# Nanobody side chains against a Sphingobium EthD domain

A surface that mixes exposed hydrocarbon with charges of both signs poses an awkward problem: a binder has to cover the oily groups without stranding the polar ones away from water. The largely helical site on this target, an EthD domain-containing protein from Sphingobium, presented such a mixture.

Target sequence: MFKLLVSMRRKPGMSLDEFIRYYEEKHAPLARRILPPIGVYRRNYIRADDPLLASVGDGRASAASVDFDVITEAVYPTRAHAEAGIQAFFDADIMQVIRADEDEFVEAGSVKMYVVEVHQSAIP

Starting nanobody: QLQLVESGGGLVQAGGSMRLSCAASRNIINFLGGWHRQAPGKQRELVAKIGDVVANYADSVKGRFTISRDNTKNTVYLQMNSLKVEDTAVYYCAAFEVSNYRFYWGQGTQVTVSS

Predicted structure:
């Protein structure tokens, strides 16, 4: 198993609801259609306005201090599968389509990718 | 900031061989490397790409060109064999910084294949 995380910030002037709708209805289906197969493909949207987090101290750890609105998970069977998926971006046609769609809802320069080492506690 | 400098281009006879080099200004271990080319009046096209494990080629060069990298020298190579006149183009080195979702391009090196 090989997991990538991708963080993004929404385009200035876009609400979080508009961002979620576009990503779920337009961008995620597009990515599924034109990129090499992704296993688990999960978008985790940051709820900066959740009352649970709004009252945590002085806001030092609040979602308002993070540089992203979503963390997307892409899980592949192996490193080689993940690498082939990322290498698809060297195809000019694929890169043009994906980048053009990102311009509709993602702040320019905000996309970051991470390789993660997953550790899981046993469930008692 | 990453700077890429291509070298090794020039004039070569059809059927000949040539090796291009792309020197990076810093460590590229976390980058995907690639070569594109642009012939006169045509769009820039992918030639070859290489990550840590996987190398892939355009159909037009498969079997004739080999991409490789030497991370200790921060360099990506393109070995071109059995060159054809239609391989004449400006060849550009590319690197993709996965963590920052950012492409970097070299200035290009001319390859001219004469009949």
């Amino acid at each position: 198993m090989f997991k990538l995380l991708v963080s993004m910030r929404r385009k200035p002037g876009m609400s979080l609801d508009e961002f979620i709708r576009y990503y779920e209805e337009k961008h995620a289906p597009l990515a599924r259609r034109i990129l090499p197969p992704i296993g688990v493909y999960r978008r985790n949207y940051i709820r900066a306005d959740d009352p649970l987090l709004a009252s945590v101290g002085d806001g030092r750890a609040s979602a308002a201090s993070v540089d992203f609105d979503v963390i997307t998970e892409a899980v592949y069977p192996t490193r080689a599968h993940a690498e082939a998926g990322i290498q698809a971006f060297f195809d000019a046609d694929i890169m043009q389509v994906i980048r053009a769609d990102e311009d509709e809802f993602v702040e320019a320069g905000s996309v970051k990718m991470y390789v993660v080492e997953v550790h899981q506690s046993a469930i008692p | 900031q990453l700077q890429l400098v291509e070298s090794g281009g020039g004039l070569v006879q059809a059927g000949g061989s040539m090796r291009l080099s792309c020197a990076a200004s810093r460590n590229i271990i976390n980058f995907l490397g690639g070569w594109h080319r642009q012939a006169p009046g045509k769009q820039r096209e992918l030639v070859a790409k290489i990550g840590d494990v996987v190398a892939n080629y355009a159909d037009s060069v498969k079997g004739r060109f080999t991409i490789s990298r030497d991370n200790t020298k921060n360099t990506v190579y393109l070995q071109m064999n059995s060159l054809k006149v239609e391989d004449t183009a400006v060849y550009y080195c590319a690197a993709f910084e996965v963590s920052n979702y950012r492409f970097y391009w070299g200035q290009g090196t001319q390859v001219t294949v004469s009949s």

All structures were computer models, and effects on binding were predicted from them, not measured. Numbering ran sequentially along each chain, not by an antibody scheme. Each mutant was made from and compared with the template, the best design so far.

## Asn56Gly, Phe96Tyr and Tyr101Asn

In the binder's CDR2, Asn56 hydrogen-bonded to target Gln87. In CDR3, Phe96 touched target Ile86 and Phe90, while Tyr101 lay among target Phe89, Arg99, Glu102, Val111 and Met113. The mutant ranked worse. Its binding geometry was uncertain, but losing the broad tyrosine ring plausibly contributed.

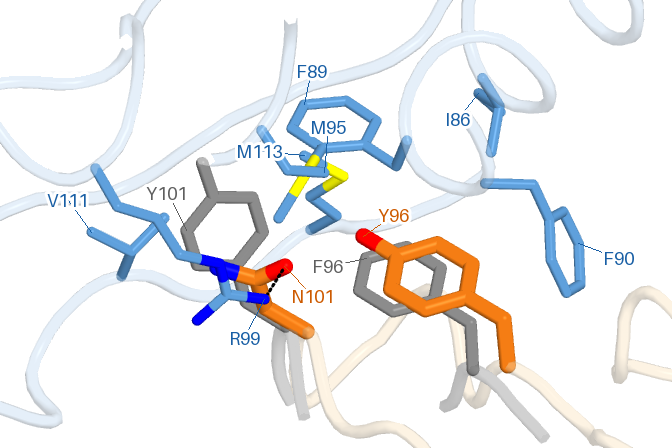
Tyr101Asn and Phe96Tyr near target Phe89, Phe90 and Arg99, with old side chains gray, new ones orange and target residues blue. Each close-up shows one of several predicted models, with close polar atoms joined by dashes; a bond that most other predictions lack is treated as absent in the text.

## Ile50Val, Phe96Ile and Val98Leu

Binder Ile50 grazed target Gln87, while Phe96 and Val98 shared target Ile86 and reached Phe90 and Met113, respectively. Predicted affinity decreased sharply. No reliable pose emerged; since all three positions stayed hydrophobic, shape may have mattered.

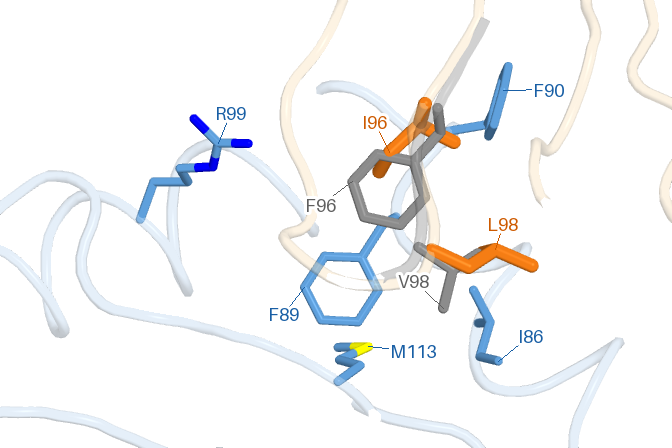
Val98Leu and Phe96Ile, overlaid on the template's pose, near target Ile86 and Met113.

## Val53Glu, Asn100Arg and Phe103Met

Binder Val53 rested against target Arg79, Asn100 hydrogen-bonded to target Lys112, and Phe103 covered target Phe89, Phe90 and Met95. This combination underperformed in silico. Its contacts were unresolved, but removing a ring or placing arginine near lysine could have been costly.

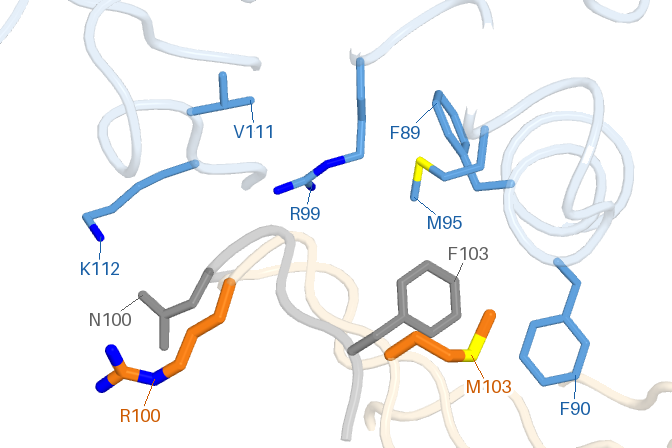
Phe103Met and Asn100Arg near target Phe90, Met95 and Lys112.

## Leu32Val, Gly51Ala and Ser99Thr

Leu32 in CDR1 contacted target Ile86, Gln87 and Phe90. Binder Gly51 skimmed target Glu83 and Gln87, and Ser99 paired its backbone with that of target Met113. The mutant ranked lower and could not be placed reliably. Valine perhaps fell short of the helix, or alanine crowded it.

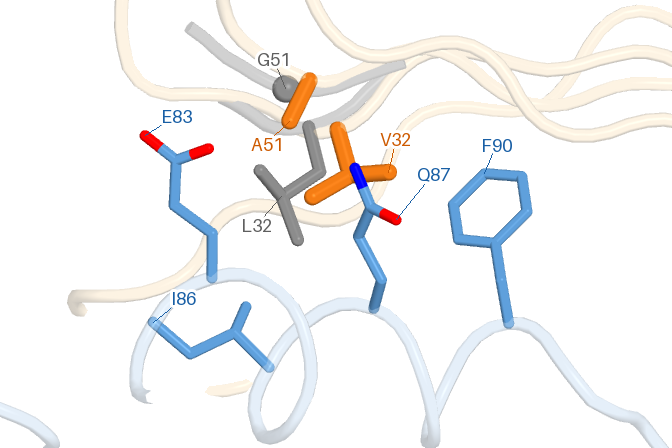
Leu32Val and Gly51Ala beside target Glu83, Ile86 and Gln87.

## Gly51Ser, Ser99Met and Phe103Tyr

Binder Gly51 lay beside the target helix, Ser99 bonded to target Met113, and Phe103 met target Phe89, Phe90 and Met95. The result ranked far worse. With no dependable structure, crowding at 51 or a buried hydroxyl at 103 remained conjecture.

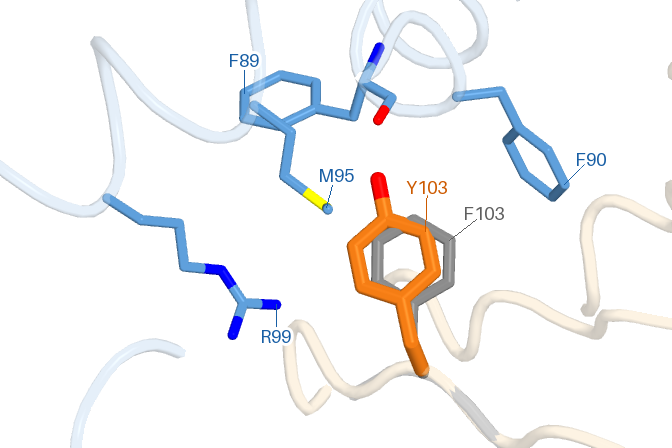
Phe103Tyr, overlaid on the template's pose, near target Phe89, Phe90 and Met95.

## Val53Asn, Phe96Leu and Val98Lys

Binder Val53 touched target Arg79, and Phe96 and Val98 both leaned on target Ile86. Predicted affinity decreased, leaving the starting design as the template. The pose was doubtful, though a charged lysine would probably have suited those hydrophobic neighbors poorly.

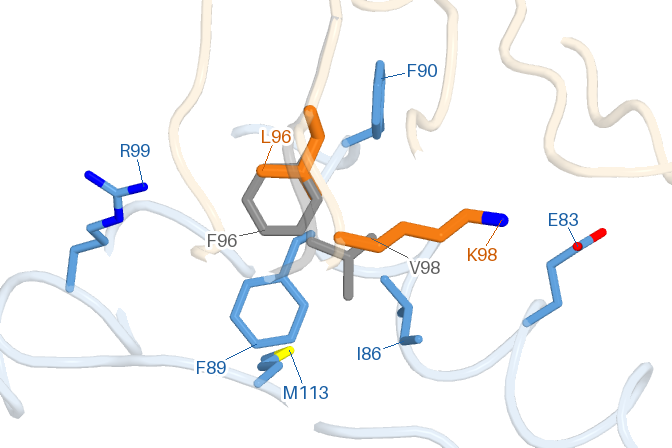
Phe96Leu and Val98Lys, overlaid on the template's pose, near target Ile86 and Phe90.

## Leu32Phe, Lys49Tyr and Ser99Gln

Binder Leu32 and Lys49 both touched target Gln87 and Phe90, with the lysine also hydrogen-bonding to Gln87's backbone. Binder Ser99 paired with target Met113. This mutant ranked better and became the template.

Binder Phe32 spanned target Glu83, Ile86 and Phe90, Tyr49 kept the lysine's packing, and Gln99 preserved the backbone pairing. Binder Asp52 gained a salt bridge to target Arg79. Broader aromatic coverage may have helped, but no change was isolated.

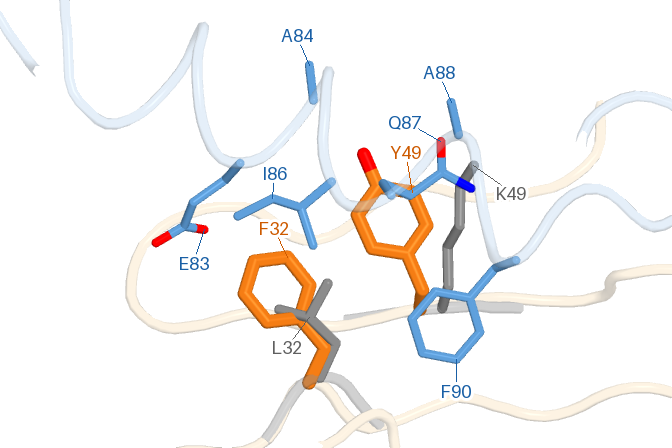
Leu32Phe and Lys49Tyr beside target Ile86, Gln87 and Phe90.

## Val54Asn, Val98Ile and Gln99Met

Binder Val54 sat against target Ala80 and Glu83, Val98 against target Ile86 and Met113, and Gln99 bonded to the latter's backbone. The modelled interface deteriorated. Met99 kept that bond, but Asn54 and Ile98 made only glancing contact, suggesting that lost packing was responsible.

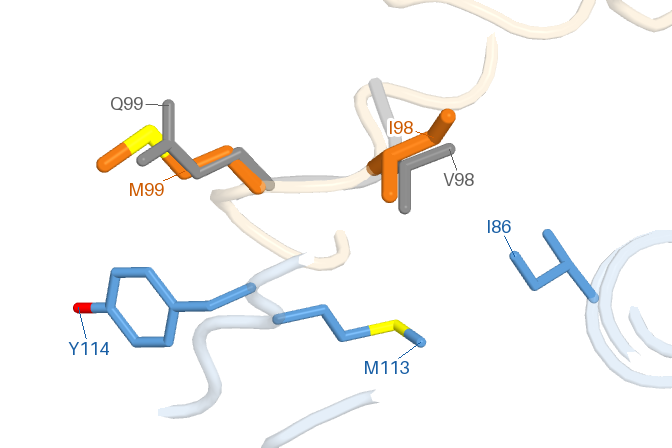
Gln99Met and Val98Ile near target Ile86 and Met113.

## Asp52Glu, Tyr101Arg and Phe103Met

Binder Asp52 paired with target Arg79 but also approached the like-charged Glu83. Binder Tyr101 hydrogen-bonded to target Glu102, and Phe103 touched target Phe89, Phe90 and Met95. The mutant outperformed the template in silico and replaced it.

Binder Arg101 formed a salt bridge with target Glu102, despite the nearby positive target Arg99. Glu52 lost both charge interactions, and Met103 retained only target Phe90. The new ion pair may have outweighed the losses.

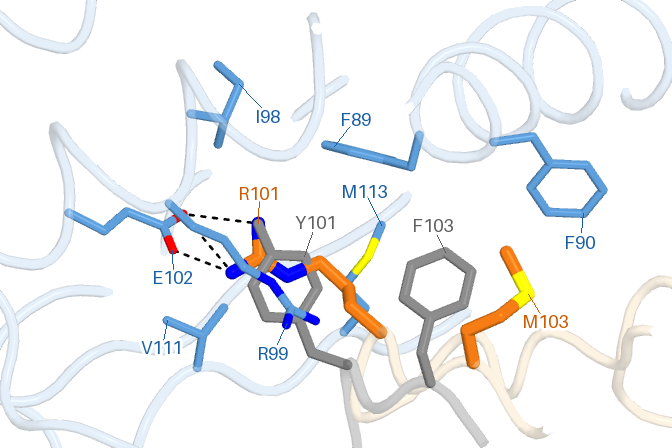
Tyr101Arg and Phe103Met near target Phe90, Arg99 and Glu102.

## Met103Phe

Binder Met103 lay against target Phe90. With phenylalanine restored, predicted affinity increased, and the change was kept. The contact partner stayed the same, so the contacts alone did not explain the gain; a rigid ring possibly fitted better than a flexible thioether.

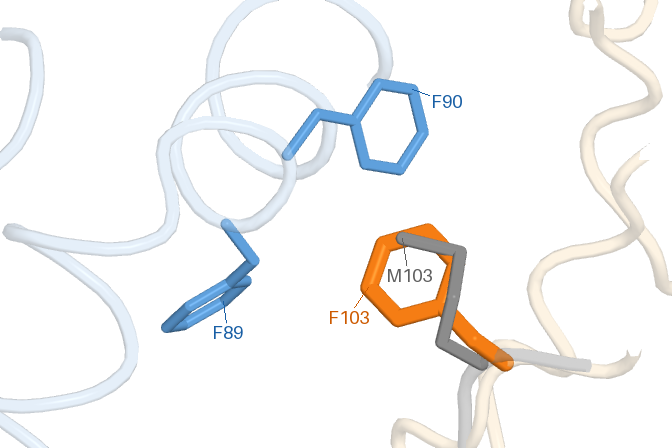
Met103Phe beside target Phe89 and Phe90.

## Gly33Phe and Glu52Asp

Gly33 in CDR1 had no steady contact, while binder Glu52 touched target Arg79 and bonded through its backbone to target Glu83. The pair ranked higher and was carried forward.

Asp52 regained the salt bridge to target Arg79. Binder Phe33 only brushed target Phe90, but framework His36 recovered packing and a hydrogen bond there. Either effect could have contributed.

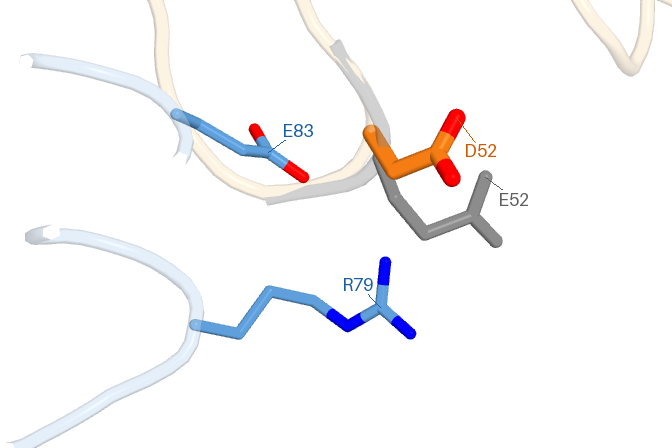
Glu52Asp with target Arg79 and Glu83.

## Val53Leu

Binder Val53 contacted target Arg79, Ala80 and Glu83. The ranking was essentially unchanged, so valine stayed. Leucine lost target Ala80 but kept the backbone hydrogen bond to Glu83, which perhaps mattered more than side-chain size.

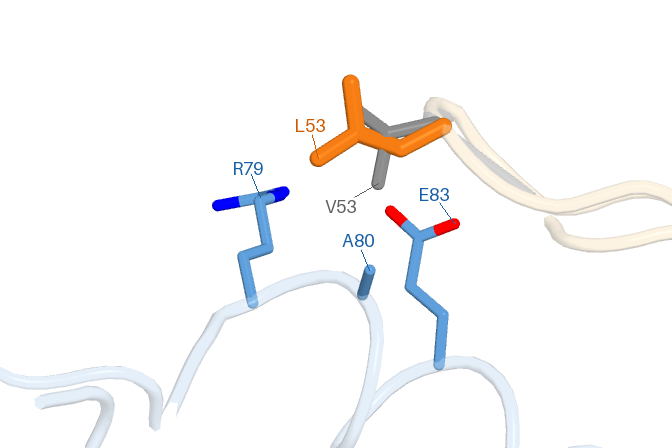
Val53Leu beside target Arg79, Ala80 and Glu83.

## Tyr49Ser and Phe96Met

Binder Tyr49 hydrogen-bonded to the backbones of target Glu83 and Gln87, and Phe96 touched target Ile86, Phe89 and Phe90. The modelled interface improved, and both changes entered the template.

Ser49 hydrogen-bonded to target Gln87, while Met96 retained target Ile86 and Phe90. Binder Val54 gained a backbone bond to target Gln87, and Ala94 reached target Phe90. Slimmer side chains may have let their neighbors settle closer.

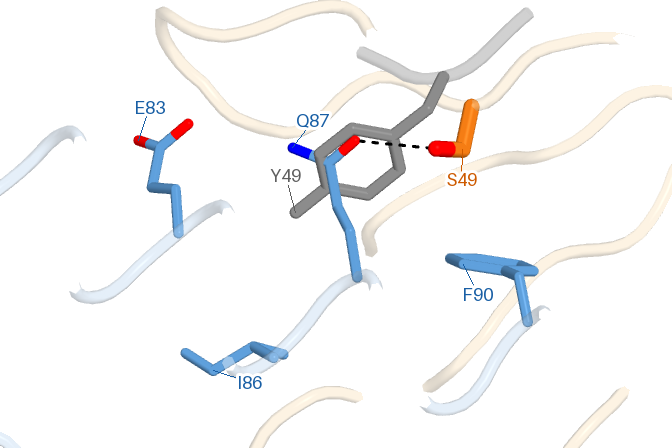
Tyr49Ser near target Glu83, Gln87 and Phe90.

## Ser49Lys, Val53Glu and Gln99Ser

Binder Ser49 bonded to target Gln87, Val53 touched target Arg79 and Glu83, and Gln99 lay along target Lys112. This mutant ranked lower.

Lys49 lacked the hydrogen bond, Glu53 brought negative charge near target Glu83, and Ser99 kept only its backbone pairing. Binder His36 and Ala94 also lost their packing against target Phe90, so the cost was probably shared.

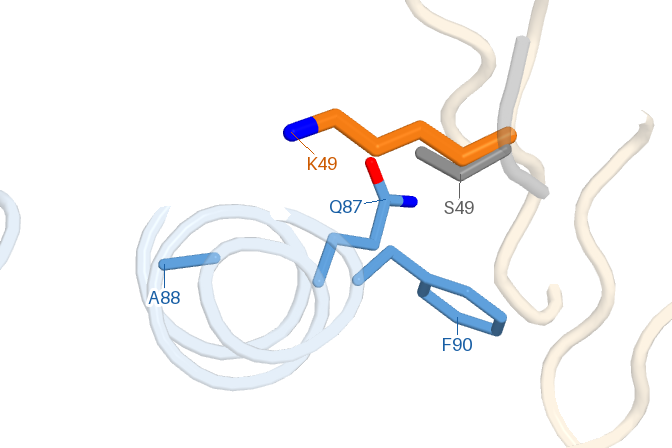
Ser49Lys beside target Gln87 and Phe90.

## Phe32Met, Val53Glu and Val54Leu

Binder Phe32 covered target Glu83, Ile86, Gln87 and Phe90, while the two valines adjoined target Arg79, Ala80 and Glu83. Predicted affinity held about steady, and the template stayed.

Met32 lost target Gln87, Leu54 added target Ala84, and the backbone bonds at 53 and 54 survived. Gains and losses may have cancelled, and glutamate at 53 appeared tolerable here.

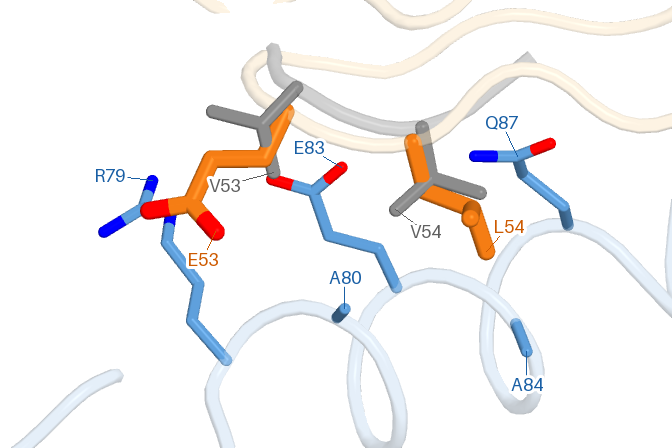
Val54Leu and Val53Glu near target Arg79, Glu83 and Ala84.

## Gly34Pro and Arg101Ser

Binder Gly34 lightly contacted target Phe90, and Arg101 touched target Phe89 and paired with Glu102. The mutant underperformed heavily in silico, with no trustworthy pose. Serine could not supply a salt bridge, and proline may have distorted CDR1.

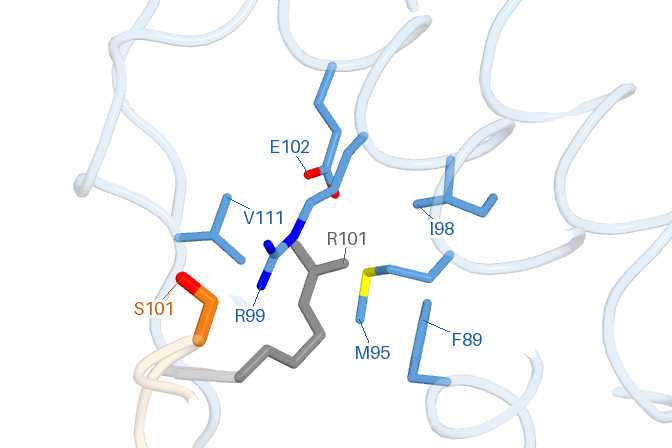
Arg101Ser, overlaid on the template's pose, near target Phe89, Arg99 and Glu102.

## Phe32Leu and Gly51Asn

Binder Phe32 lay across the target helix from Glu83 to Phe90, and Gly51 grazed target Glu83 and Gln87. A large decrease in predicted affinity followed. The new contacts were uncertain, but reduced coverage at 32 and crowding at 51 were both plausible.

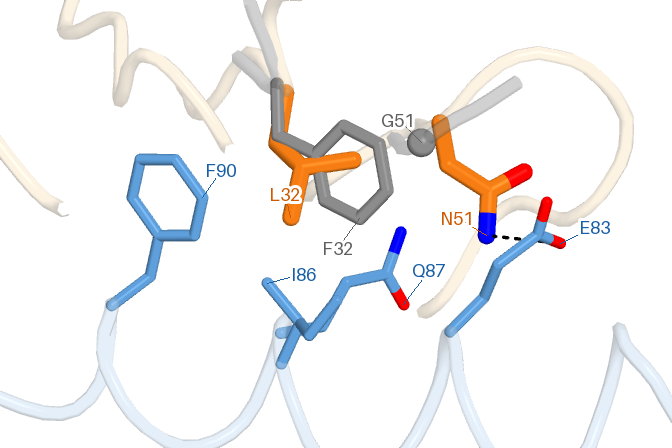
Phe32Leu and Gly51Asn, overlaid on the template's pose, near target Glu83, Gln87 and Phe90.

## Ile50Val, Gly51Leu and Asn100Gly

Binder Ile50 and Gly51 just reached target Gln87, as Asn100 did target Val111. The mutant ranked far lower and gave no reliable geometry. Such faint contacts could not explain the drop; position 51 may have needed glycine's small size or backbone freedom.

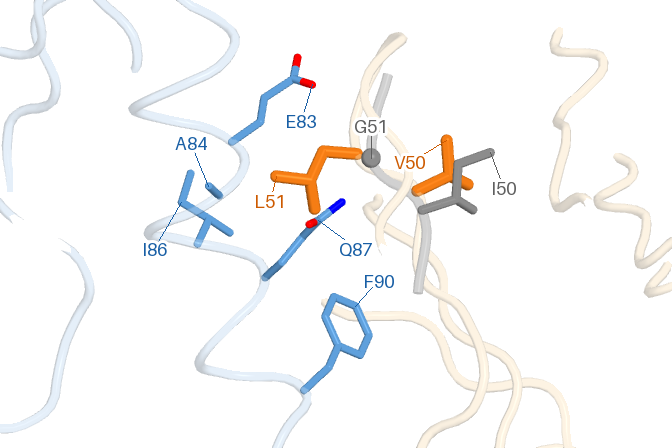
Gly51Leu and Ile50Val, overlaid on the template's pose, near target Glu83 and Gln87.

## What the predictions favored

The best design was the template produced by Tyr49Ser and Phe96Met. It ranked far better than the start, had a confidently modelled interface, and carried Leu32Phe, Gly33Phe, Lys49Ser, Phe96Met, Ser99Gln and Tyr101Arg.

Final nanobody: QLQLVESGGGLVQAGGSMRLSCAASRNIINFFFGWHRQAPGKQRELVASIGDVVANYADSVKGRFTISRDNTKNTVYLQMNSLKVEDTAVYYCAAMEVQNRRFYWGQGTQVTVSS

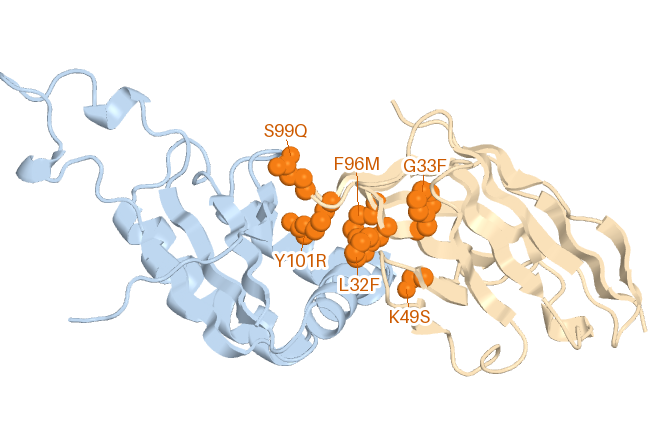
The final complex, with the target pale blue, the binder pale orange and side chains differing from the start as orange spheres.

The predictions favored hydrophobic cover for target Ile86 and Phe90 from binder Phe32, Met96, Val98 and Phe103, supported by framework His36 and Leu46. Only the advantage of phenylalanine over methionine at 103 was isolated. Around this core they favored polar Ser49 and Asn56 facing target Gln87, acidic Asp52 facing target Arg79, and long, basic Arg101 facing target Glu102. Backbone hydrogen bonds tied binder positions 52 to 54 to target Glu83, and position 99 to target Met113.

The substitutions to avoid, all inferred from combined changes, were replacements for binder Gly51, larger residues at 98, short polar residues at 101 and possibly proline at 34.